# Reading an antibody interface with a Ner winged helix-turn-helix protein

The target is a Ner winged helix-turn-helix DNA-binding domain-containing protein from Hyphomicrobiales.

Target sequence, possibly one domain of the protein: MATNWTKQAIIFALRERGTNAAKLAETAKMSRFTLYGGMERPSPKVHDLISEALGVPRQKIWPQFYDQDGRRTGLINASRAA

Starting antibody Fv, numbered sequentially along each chain: VH: EVQLVQSGAEVKKPGASVKVSCKASGYTFTYSIFYWVRQAPGQGLEWIGEIMPIVGTRNFNEKFKSRATLTVDTSTSTAYLELSSLRSEDTAVYYCARAGRTDYWGQGTLVTVSS VL: DIQMTQSPSSLSASVGDRVTITCKASQNIKKFYAWFQQKPGKAPKGLIRSGSLRSSGVPSRFSGSGSGTDFTLTISSLQPEDFATYYCQQYYYLPETFGQGTKVEIK

Folding the sequences together gives this model.
């Protein structure tokens, strides 16, 4: 029953580490819209960027999108469901 | 500045439970991952599990999952580890820690399990 | 579980020496590892995380390098306060695991 971190939790966690979403987007040469939208969607590029900034593996932040090995579960789950 | 202050040493009999507290001073308690590590006398470090207060997510080392309970009280900024069915090999110093750019550690709580 | 194997288990060194401690993970953990220092009777203290990022207040003589499976902690010029036990940790896979420790003693 693991749930993804909320967008609010991610934003506050970035602030606690001395950065923010806007600064991270600017450093990564990414629009703020893309970064914010990727917080809630299966967007591995955004997830890896946030994961590195927070120092938290992506499977801990988005357990609904990644297995315990950090692999995206959508493809694996779809193959098992078939 | 983040400080983690743990409850005092405990002496327990085998089969009992222990609950160790970890009070954080800091306004970001709810958005931090807190984890627990133990260290048996003269031994290395063993990760027990973690909790993220705002989301309520818990992850455990499977070795402890059936006996360990991780909780938080956000009104007092306090994290708790409860370990049940204690054995002599559970004798260790138990640490809480906050994950972040800088990891902060509590001072440790010695739990001694002896008959 | 991911095994973190440190080398050496202990070493003796003099003040001013360059000290290198290595850690090998049993699987690729990318940059999700940390180094800790622990003195007797004290809690561990974070030194390095995310492979090479020094924690606040950690002297520049401490540096980390490596990615994937092989990582090093280097102390460029050992100081008296650096005699301690050092642990590596991976936090990519669950459960998180620590190396067995490397004790750095005065020669």
């Amino acid at each position: 029953m693991a749930t993804n971190w909320t967008k609010q939790a991610i934003i506050f966690a970035l602030r606690e580490r001395g950065t923010n979403a806007a600064k991270l987007a600017e450093t990564a040469k990414m629009s703020r819209f893309t970064l914010y939208g990727g917080m809630e969607r299966p967007s591995p590029k955004v997830h890896d960027l946030i994961s590195e900034a927070l120092g938290v593996p992506r499977q801990k932040i988005w357990p609904q999108f990644y297995d315990q090995d950090g692999r995206r579960t959508g493809l694996i789950n779809a193959s098992r469901a078939a | 500045e983040v400080q983690l202050v743990q409850s005092g040493a405990e002496v327990k009999k085998p089969g009992a439970s222990v609950k160790v507290s970890c009070k954080a001073s800091g306004y970001t308690f709810t958005y931090s991952i807190f984890y627990w590590v133990r260290q048996a006398p003269g031994q290395g470090l063993e990760w027990i599990g973690e909790i993220m207060p705002i989301v309520g997510t818990r992850n455990f080392n499977e070795k402890f999952k059936s006996r360990a309970t991780l909780t938080v009280d956000t009104s007092t900024s306090t994290a708790y580890l409860e370990l049940s069915s204690l054995r002599s090999e559970d004798t260790a110093v138990y640490y809480c820690a906050r994950a972040g750019r800088t990891d902060y550690w509590g001072q440790g709580t010695l739990v001694t399990v002896s008959s | 579980d991911i095994q973190m194997t440190q080398s050496p288990s202990s070493l003796s060194a003099s003040v001013g020496d360059r000290v290198t401690i290595t850690c090998k993970a049993s699987q690729n953990i990318k940059k999700f590892y940390a180094w800790f220092q622990q003195k007797p009777g004290k809690a561990p203290k974070g030194l390095i995380r995310s492979g090479s990022l020094r924690s606040s207040g950690v002297p520049s003589r401490f540096s980390g390098s490596g990615s994937g499976t092989d990582f090093t902690l280097t102390i460029s010029s050992l100081q008296p306060e650096d005699f301690a036990t050092y642990y590596c940790q991976q936090y990519y896979y669950l459960p998180e695991t620590f190396g067995q420790g490397t004790k750095v003693e005065i020669k």

Nothing here is measured in a laboratory: all structures and effects on binding are computed predictions.

## The light-chain CDR-L3 and heavy-chain CDR-H2 loops

What happens with heavy-chain M52T + light-chain L94F, which shortens a side chain in CDR-H2 and adds a ring to CDR-L3?

Result: The mutant ranks lower, so the starting antibody remains the working design. Heavy-chain T52 rests against the target's W5, as methionine does. Light-chain F94 lies against the target's K60 and Q68, where leucine only grazes K60, and heavy-chain I54 gains contact with the target's A9. These added contacts do not explain the decline, and neither swap can be singled out.

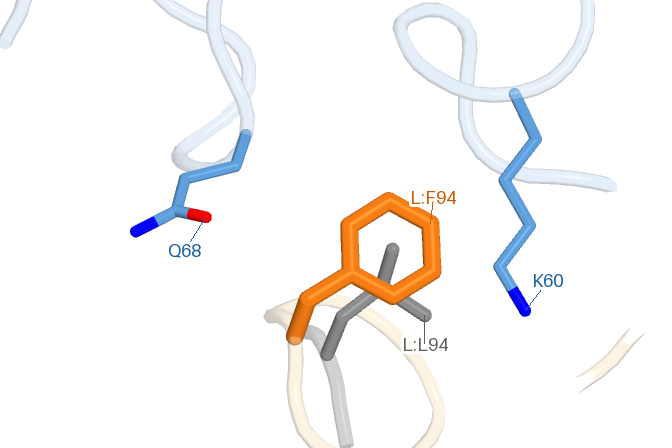
Light-chain L94F beside the target's K60 and Q68, with the old side chain in gray, the new one in orange and target residues in blue. Each close-up shows one of several predicted models, with close polar atoms joined by dashes; the text goes by what most predictions agree on, which may be fewer bonds.

How does the antibody respond to heavy-chain V55I + light-chain Y92H, in the same loops?

Result: It is expected to be a far weaker binder, and both swaps are dropped. In the working design, heavy-chain V55 meets the target's W5, while light-chain Y92 leans on the target's P57 and hydrogen-bonds to Q59 through its own backbone. The mutant cannot be placed reliably on the target, so its contacts offer no explanation.

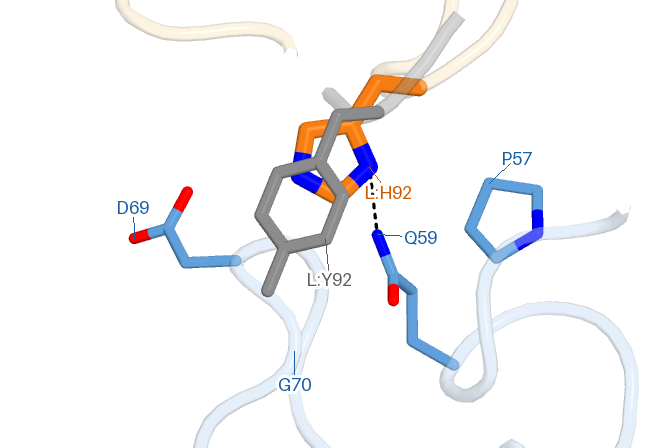
Light-chain Y92H with the target's P57, Q59, D69 and G70.

What does light-chain Y93E do by putting an acid in CDR-L3?

Result: This mutant ranks far lower and is set aside. The tyrosine sits against the target's D69, so glutamate would bring one negative charge toward another. Repulsion is a plausible cause, although there is no trustworthy model of the mutant complex in which to see it.

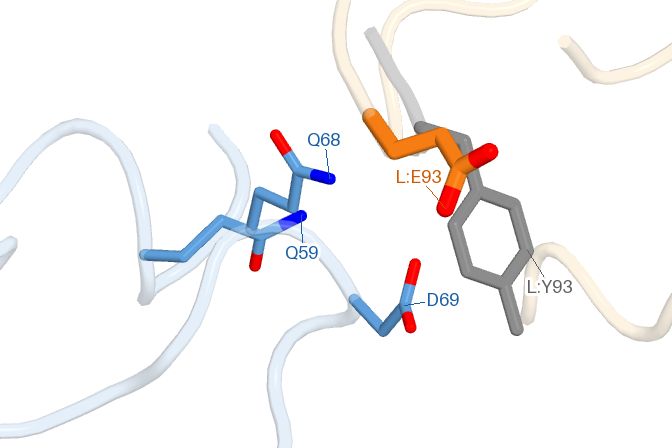
Light-chain Y93E with the target's Q59, Q68 and D69.

And if the acid goes next door, in light-chain Y92E + L94I?

Result: A much weaker binder is expected, and the working design stands. The swaps remove the ring that covers the target's P57 and reshape a side chain at the edge of its K60. Losing the ring may matter, as may adding an acid near the target's D69, but the bound arrangement is uncertain and the swaps are not separated.

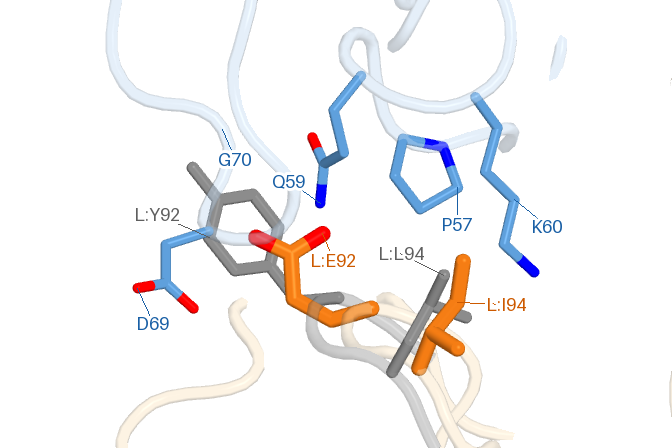
Light-chain Y92E + L94I with the target's P57, Q59, K60, D69 and G70.

What about a small, neutral side chain, as in light-chain Y93T?

Result: The ranking is about the same, and the swap is not adopted. Threonine gives up tyrosine's close contact with the target's D69 and merely brushes Q59, Q68 and D69. The ring therefore seems dispensable, which supports charge as the trouble with glutamate here.

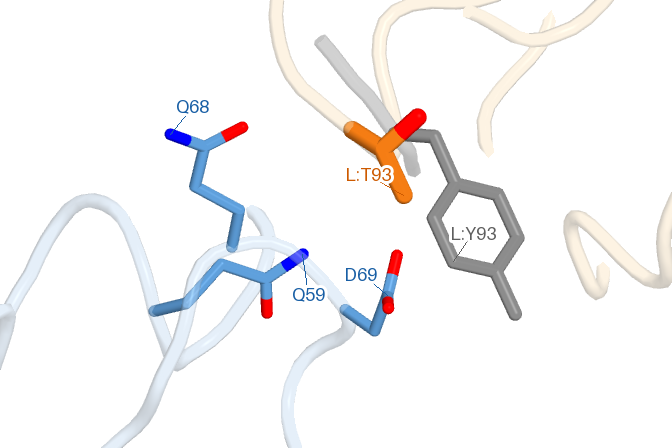
Light-chain Y93T with the target's Q59, Q68 and D69.

## The heavy-chain loops and the target's N-terminal region

How does heavy-chain V55R fare, with a long, positive side chain in CDR-H2?

Result: It ranks lower, so valine stays. Valine nestles against the target's W5, whereas arginine only skims T3, N4 and T6. Elsewhere, heavy-chain T28 loses contact with the target's E16. Arginine may be too large for this spot, or bring a charge that finds no partner.

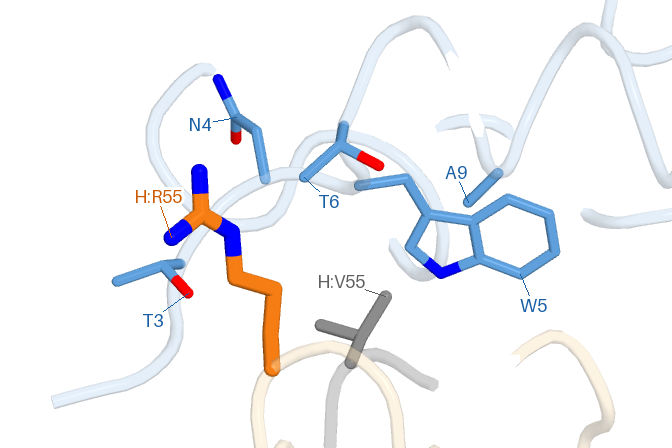
Heavy-chain V55R with the target's T3, N4, W5, T6 and A9.

What comes of enlarging residues in CDR-H1 and CDR-H3 with heavy-chain S32T + G100Q?

Result: Predicted binding is essentially unchanged, and neither swap is kept. Heavy-chain S32 has a glancing contact with the target's E16, and threonine holds no lasting contact at all. Heavy-chain G100 grazes the target's R17, and glutamine grazes both R17 and W5. The added atoms apparently find little to grip.

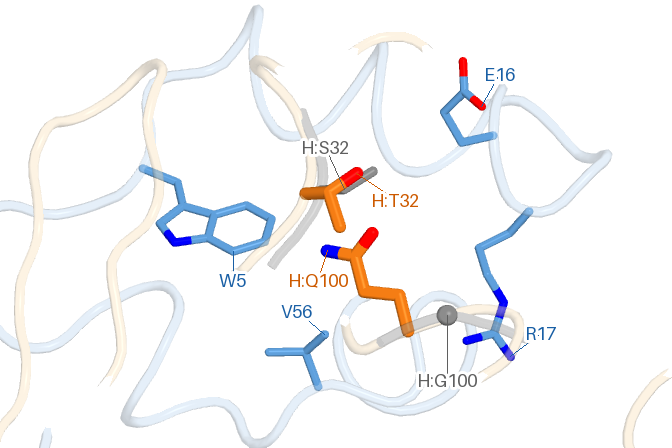
Heavy-chain S32T + G100Q with the target's W5, E16, R17 and V56.

Where does heavy-chain V55T + light-chain S52F land, pairing a CDR-H2 swap with one in CDR-L2?

Result: It ranks higher and becomes the working design. Heavy-chain T55 trades valine's close contact with the target's W5 for light touches on T3, N4 and W5, and heavy-chain T28 again leaves the target's E16. Light-chain position 52 has no persistent target contact before or after.

The contacts do not account for the gain, but they suggest that the similar losses with arginine are not enough to explain its decline. Threonine keeps valine's size and adds a hydroxyl, which might suit this polar edge, though either swap could be responsible.

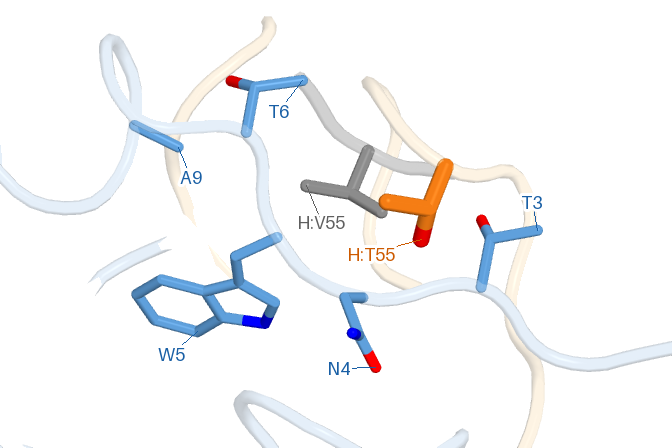
Heavy-chain V55T with the target's T3, N4, W5, T6 and A9.

## Around the target's K60, E52 and P57

What follows from heavy-chain Y27F + E50N, which removes a hydroxyl in CDR-H1 and a charge in CDR-H2?

Result: The mutant is expected to be a far weaker binder and is discarded. Heavy-chain Y27 has no regular contact with the target, but heavy-chain E50 forms a salt bridge with the target's K60, which neutral asparagine cannot reproduce. That makes E50N the likelier cause, although the swaps come together and the mutant has no dependable bound structure.

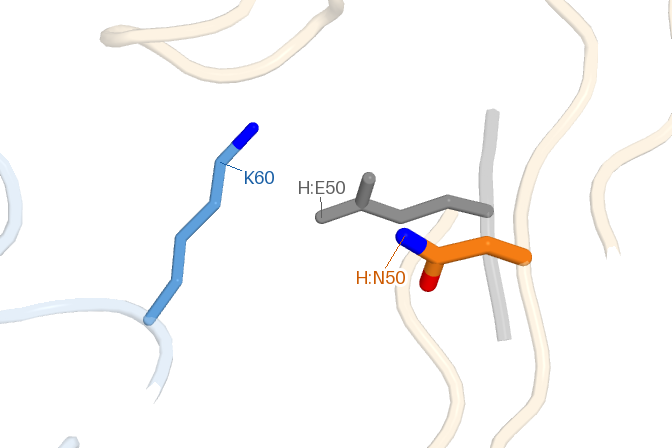
Heavy-chain E50N with the target's K60.

How about heavy-chain E50G + light-chain F32Y, which deletes that side chain and adds a hydroxyl in CDR-L1?

Result: This pair also ranks far lower and is left behind. Glycine loses the salt bridge to the target's K60, while light-chain Y32 covers the target's G55, V56 and P57 just as phenylalanine does. A new hydrogen bond from the backbone of light-chain Y91 to the target's K60 does not rescue the mutant. Suspicion again falls on the missing acid.

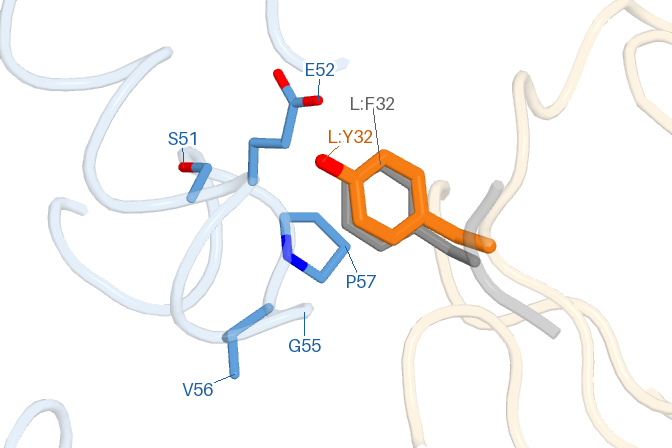
Light-chain F32Y with the target's S51, E52, G55, V56 and P57.

What is the effect of heavy-chain Y27L + light-chain K31E, which includes a charge reversal in CDR-L1?

Result: Much weaker binding is predicted, so the working design is unchanged. Light-chain K31 forms a salt bridge with the target's E52, and glutamate puts a negative charge beside that same acid. Heavy-chain position 27 has no sustained target contact either way, though heavy-chain Y31 loses contact with the target's Q8. Turning attraction into repulsion is the simplest reading, but an indirect effect of Y27L remains possible.

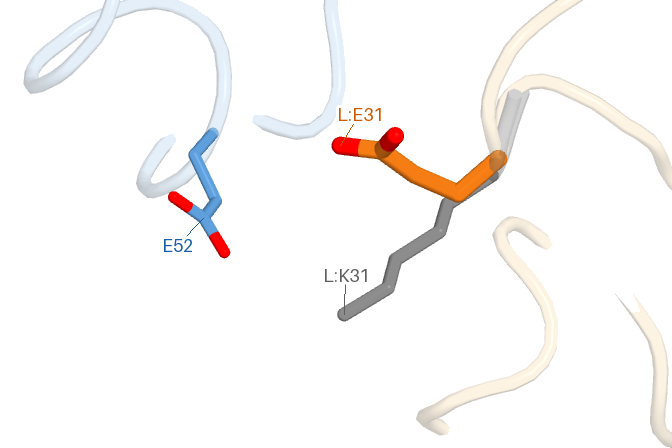
Light-chain K31E with the target's E52.

What do light-chain F52T + Y91F do, taking a ring from CDR-L2 and a hydroxyl from CDR-L3?

Result: The mutant is expected to be a stronger binder, and both swaps enter the working design. Light-chain position 52 still has no stable contact with the target. Light-chain F91 stays against the target's P57 but lacks tyrosine's hydrogen bond to the backbone of G55. Aromatic rings fit well against proline, so the ring may be the useful part of this residue. The contacts leave the gain itself unexplained, and neither swap earns sole credit.

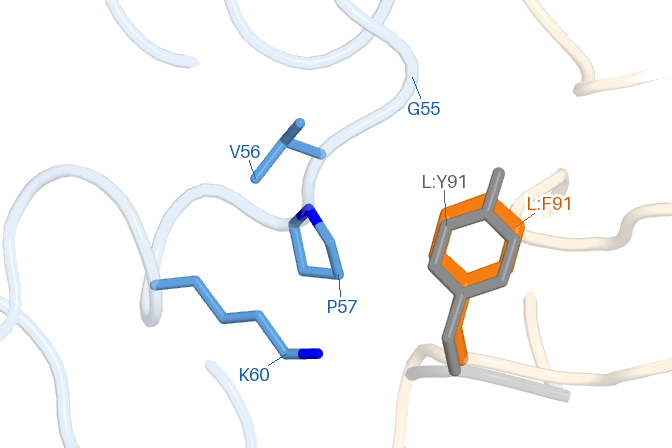
Light-chain Y91F with the target's G55, V56, P57 and K60.

## The target's N-terminus and the partners of its K60

How does heavy-chain T57N play out, with an amide replacing threonine in CDR-H2?

Result: It ranks higher and is carried forward. Like threonine, asparagine lies against the target's A2, and it also forms a hydrogen bond to the backbone of the target's T3. This swap comes alone, so the gain belongs to it. The likely reason is that the amide reaches a backbone group beyond the range of threonine's hydroxyl.

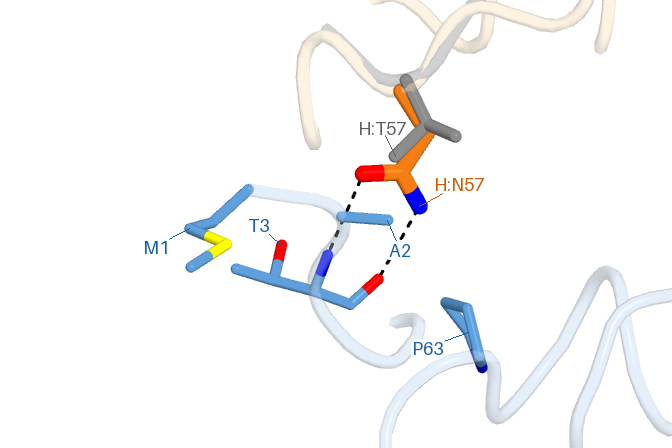
Heavy-chain T57N with the target's M1, A2, T3 and P63.

What if a shorter acid and a smaller ring come together in heavy-chain E50D + light-chain Y92H?

Result: The mutant ranks about level with the working design and is not taken up. Heavy-chain D50 preserves the close contact and salt bridge with the target's K60, which heavy-chain W47 and N59 now also touch. Heavy-chain R101 gains a hydrogen bond between its backbone and that of the target's E16.

Light-chain H92 keeps its backbone hydrogen bond to the target's Q59 but no longer presses against P57 or Q59, and light-chain F32 loses the target's G55, V56 and P57. Heavy-chain gains may offset light-chain losses. Histidine is tolerated in this setting, so its earlier showing alongside heavy-chain V55I may depend on context.

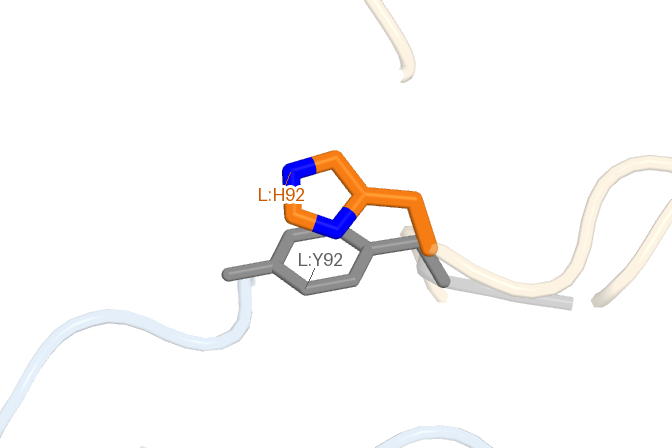
Light-chain Y92H, with the old binder laid onto the new pose and no target residue near enough to draw.

What happens when proline replaces an acid in CDR-L3, in light-chain E96P?

Result: Expected binding is about the same, and glutamate stays. Proline gives up the salt bridge to the target's K60 and scarcely reaches that residue. Meanwhile, light-chain R49 gains a hydrogen bond to the backbone of the target's G55, and light-chain F91 settles against that glycine. These contacts may compensate, or heavy-chain E50 may be partner enough for the lysine.

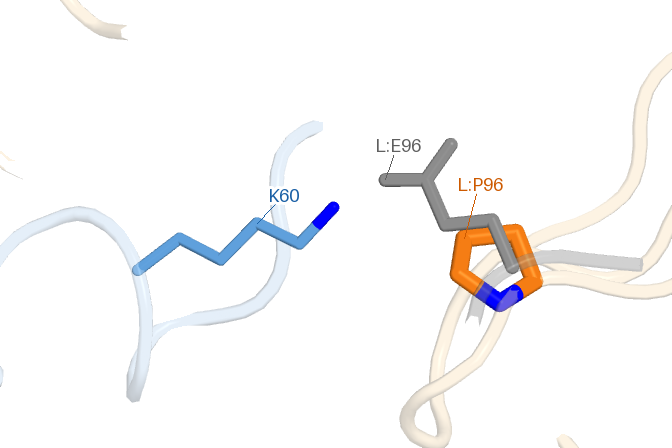
Light-chain E96P with the target's K60.

## The whole interface

The best design carries heavy-chain V55T + T57N and light-chain S52T + Y91F relative to the start. It ranks far higher than the starting antibody, and its interface is predicted with confidence.

Final sequence: VH: EVQLVQSGAEVKKPGASVKVSCKASGYTFTYSIFYWVRQAPGQGLEWIGEIMPITGNRNFNEKFKSRATLTVDTSTSTAYLELSSLRSEDTAVYYCARAGRTDYWGQGTLVTVSS VL: DIQMTQSPSSLSASVGDRVTITCKASQNIKKFYAWFQQKPGKAPKGLIRSGTLRSSGVPSRFSGSGSGTDFTLTISSLQPEDFATYYCQQFYYLPETFGQGTKVEIK

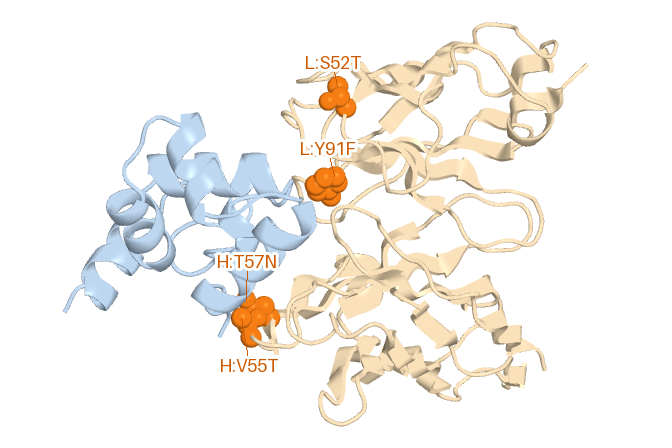
The final complex, with the target in pale blue, the antibody in pale orange and side chains that differ from the start as orange spheres.

What, then, does this target want? The predictions favor matched charges: an acid at heavy-chain 50 for the target's K60, with either glutamate or aspartate making the bridge, and lysine at light-chain 31 for the target's E52. The acid at light-chain 96 appears more expendable. Heavy-chain R98 also pairs with the target's E16, though no mutant probes it.

Nonpolar contacts carry much of the remaining modelled interface. The rings of light-chain F32, F91 and Y92 gather around the target's P57, heavy-chain I33 and M52 meet its W5, and heavy-chain Y31 covers its A9 and F12. Near the target's N-terminus, the predictions favor compact, neutral, polar side chains: asparagine at heavy-chain 57 and, less certainly, threonine at heavy-chain 55.

They disfavor arginine at heavy-chain 55 and glutamate at light-chain 93, beside the target's D69. On the evidence of paired swaps, they also argue against glutamate at light-chain 31 or 92, and against removing the negative charge at heavy-chain 50.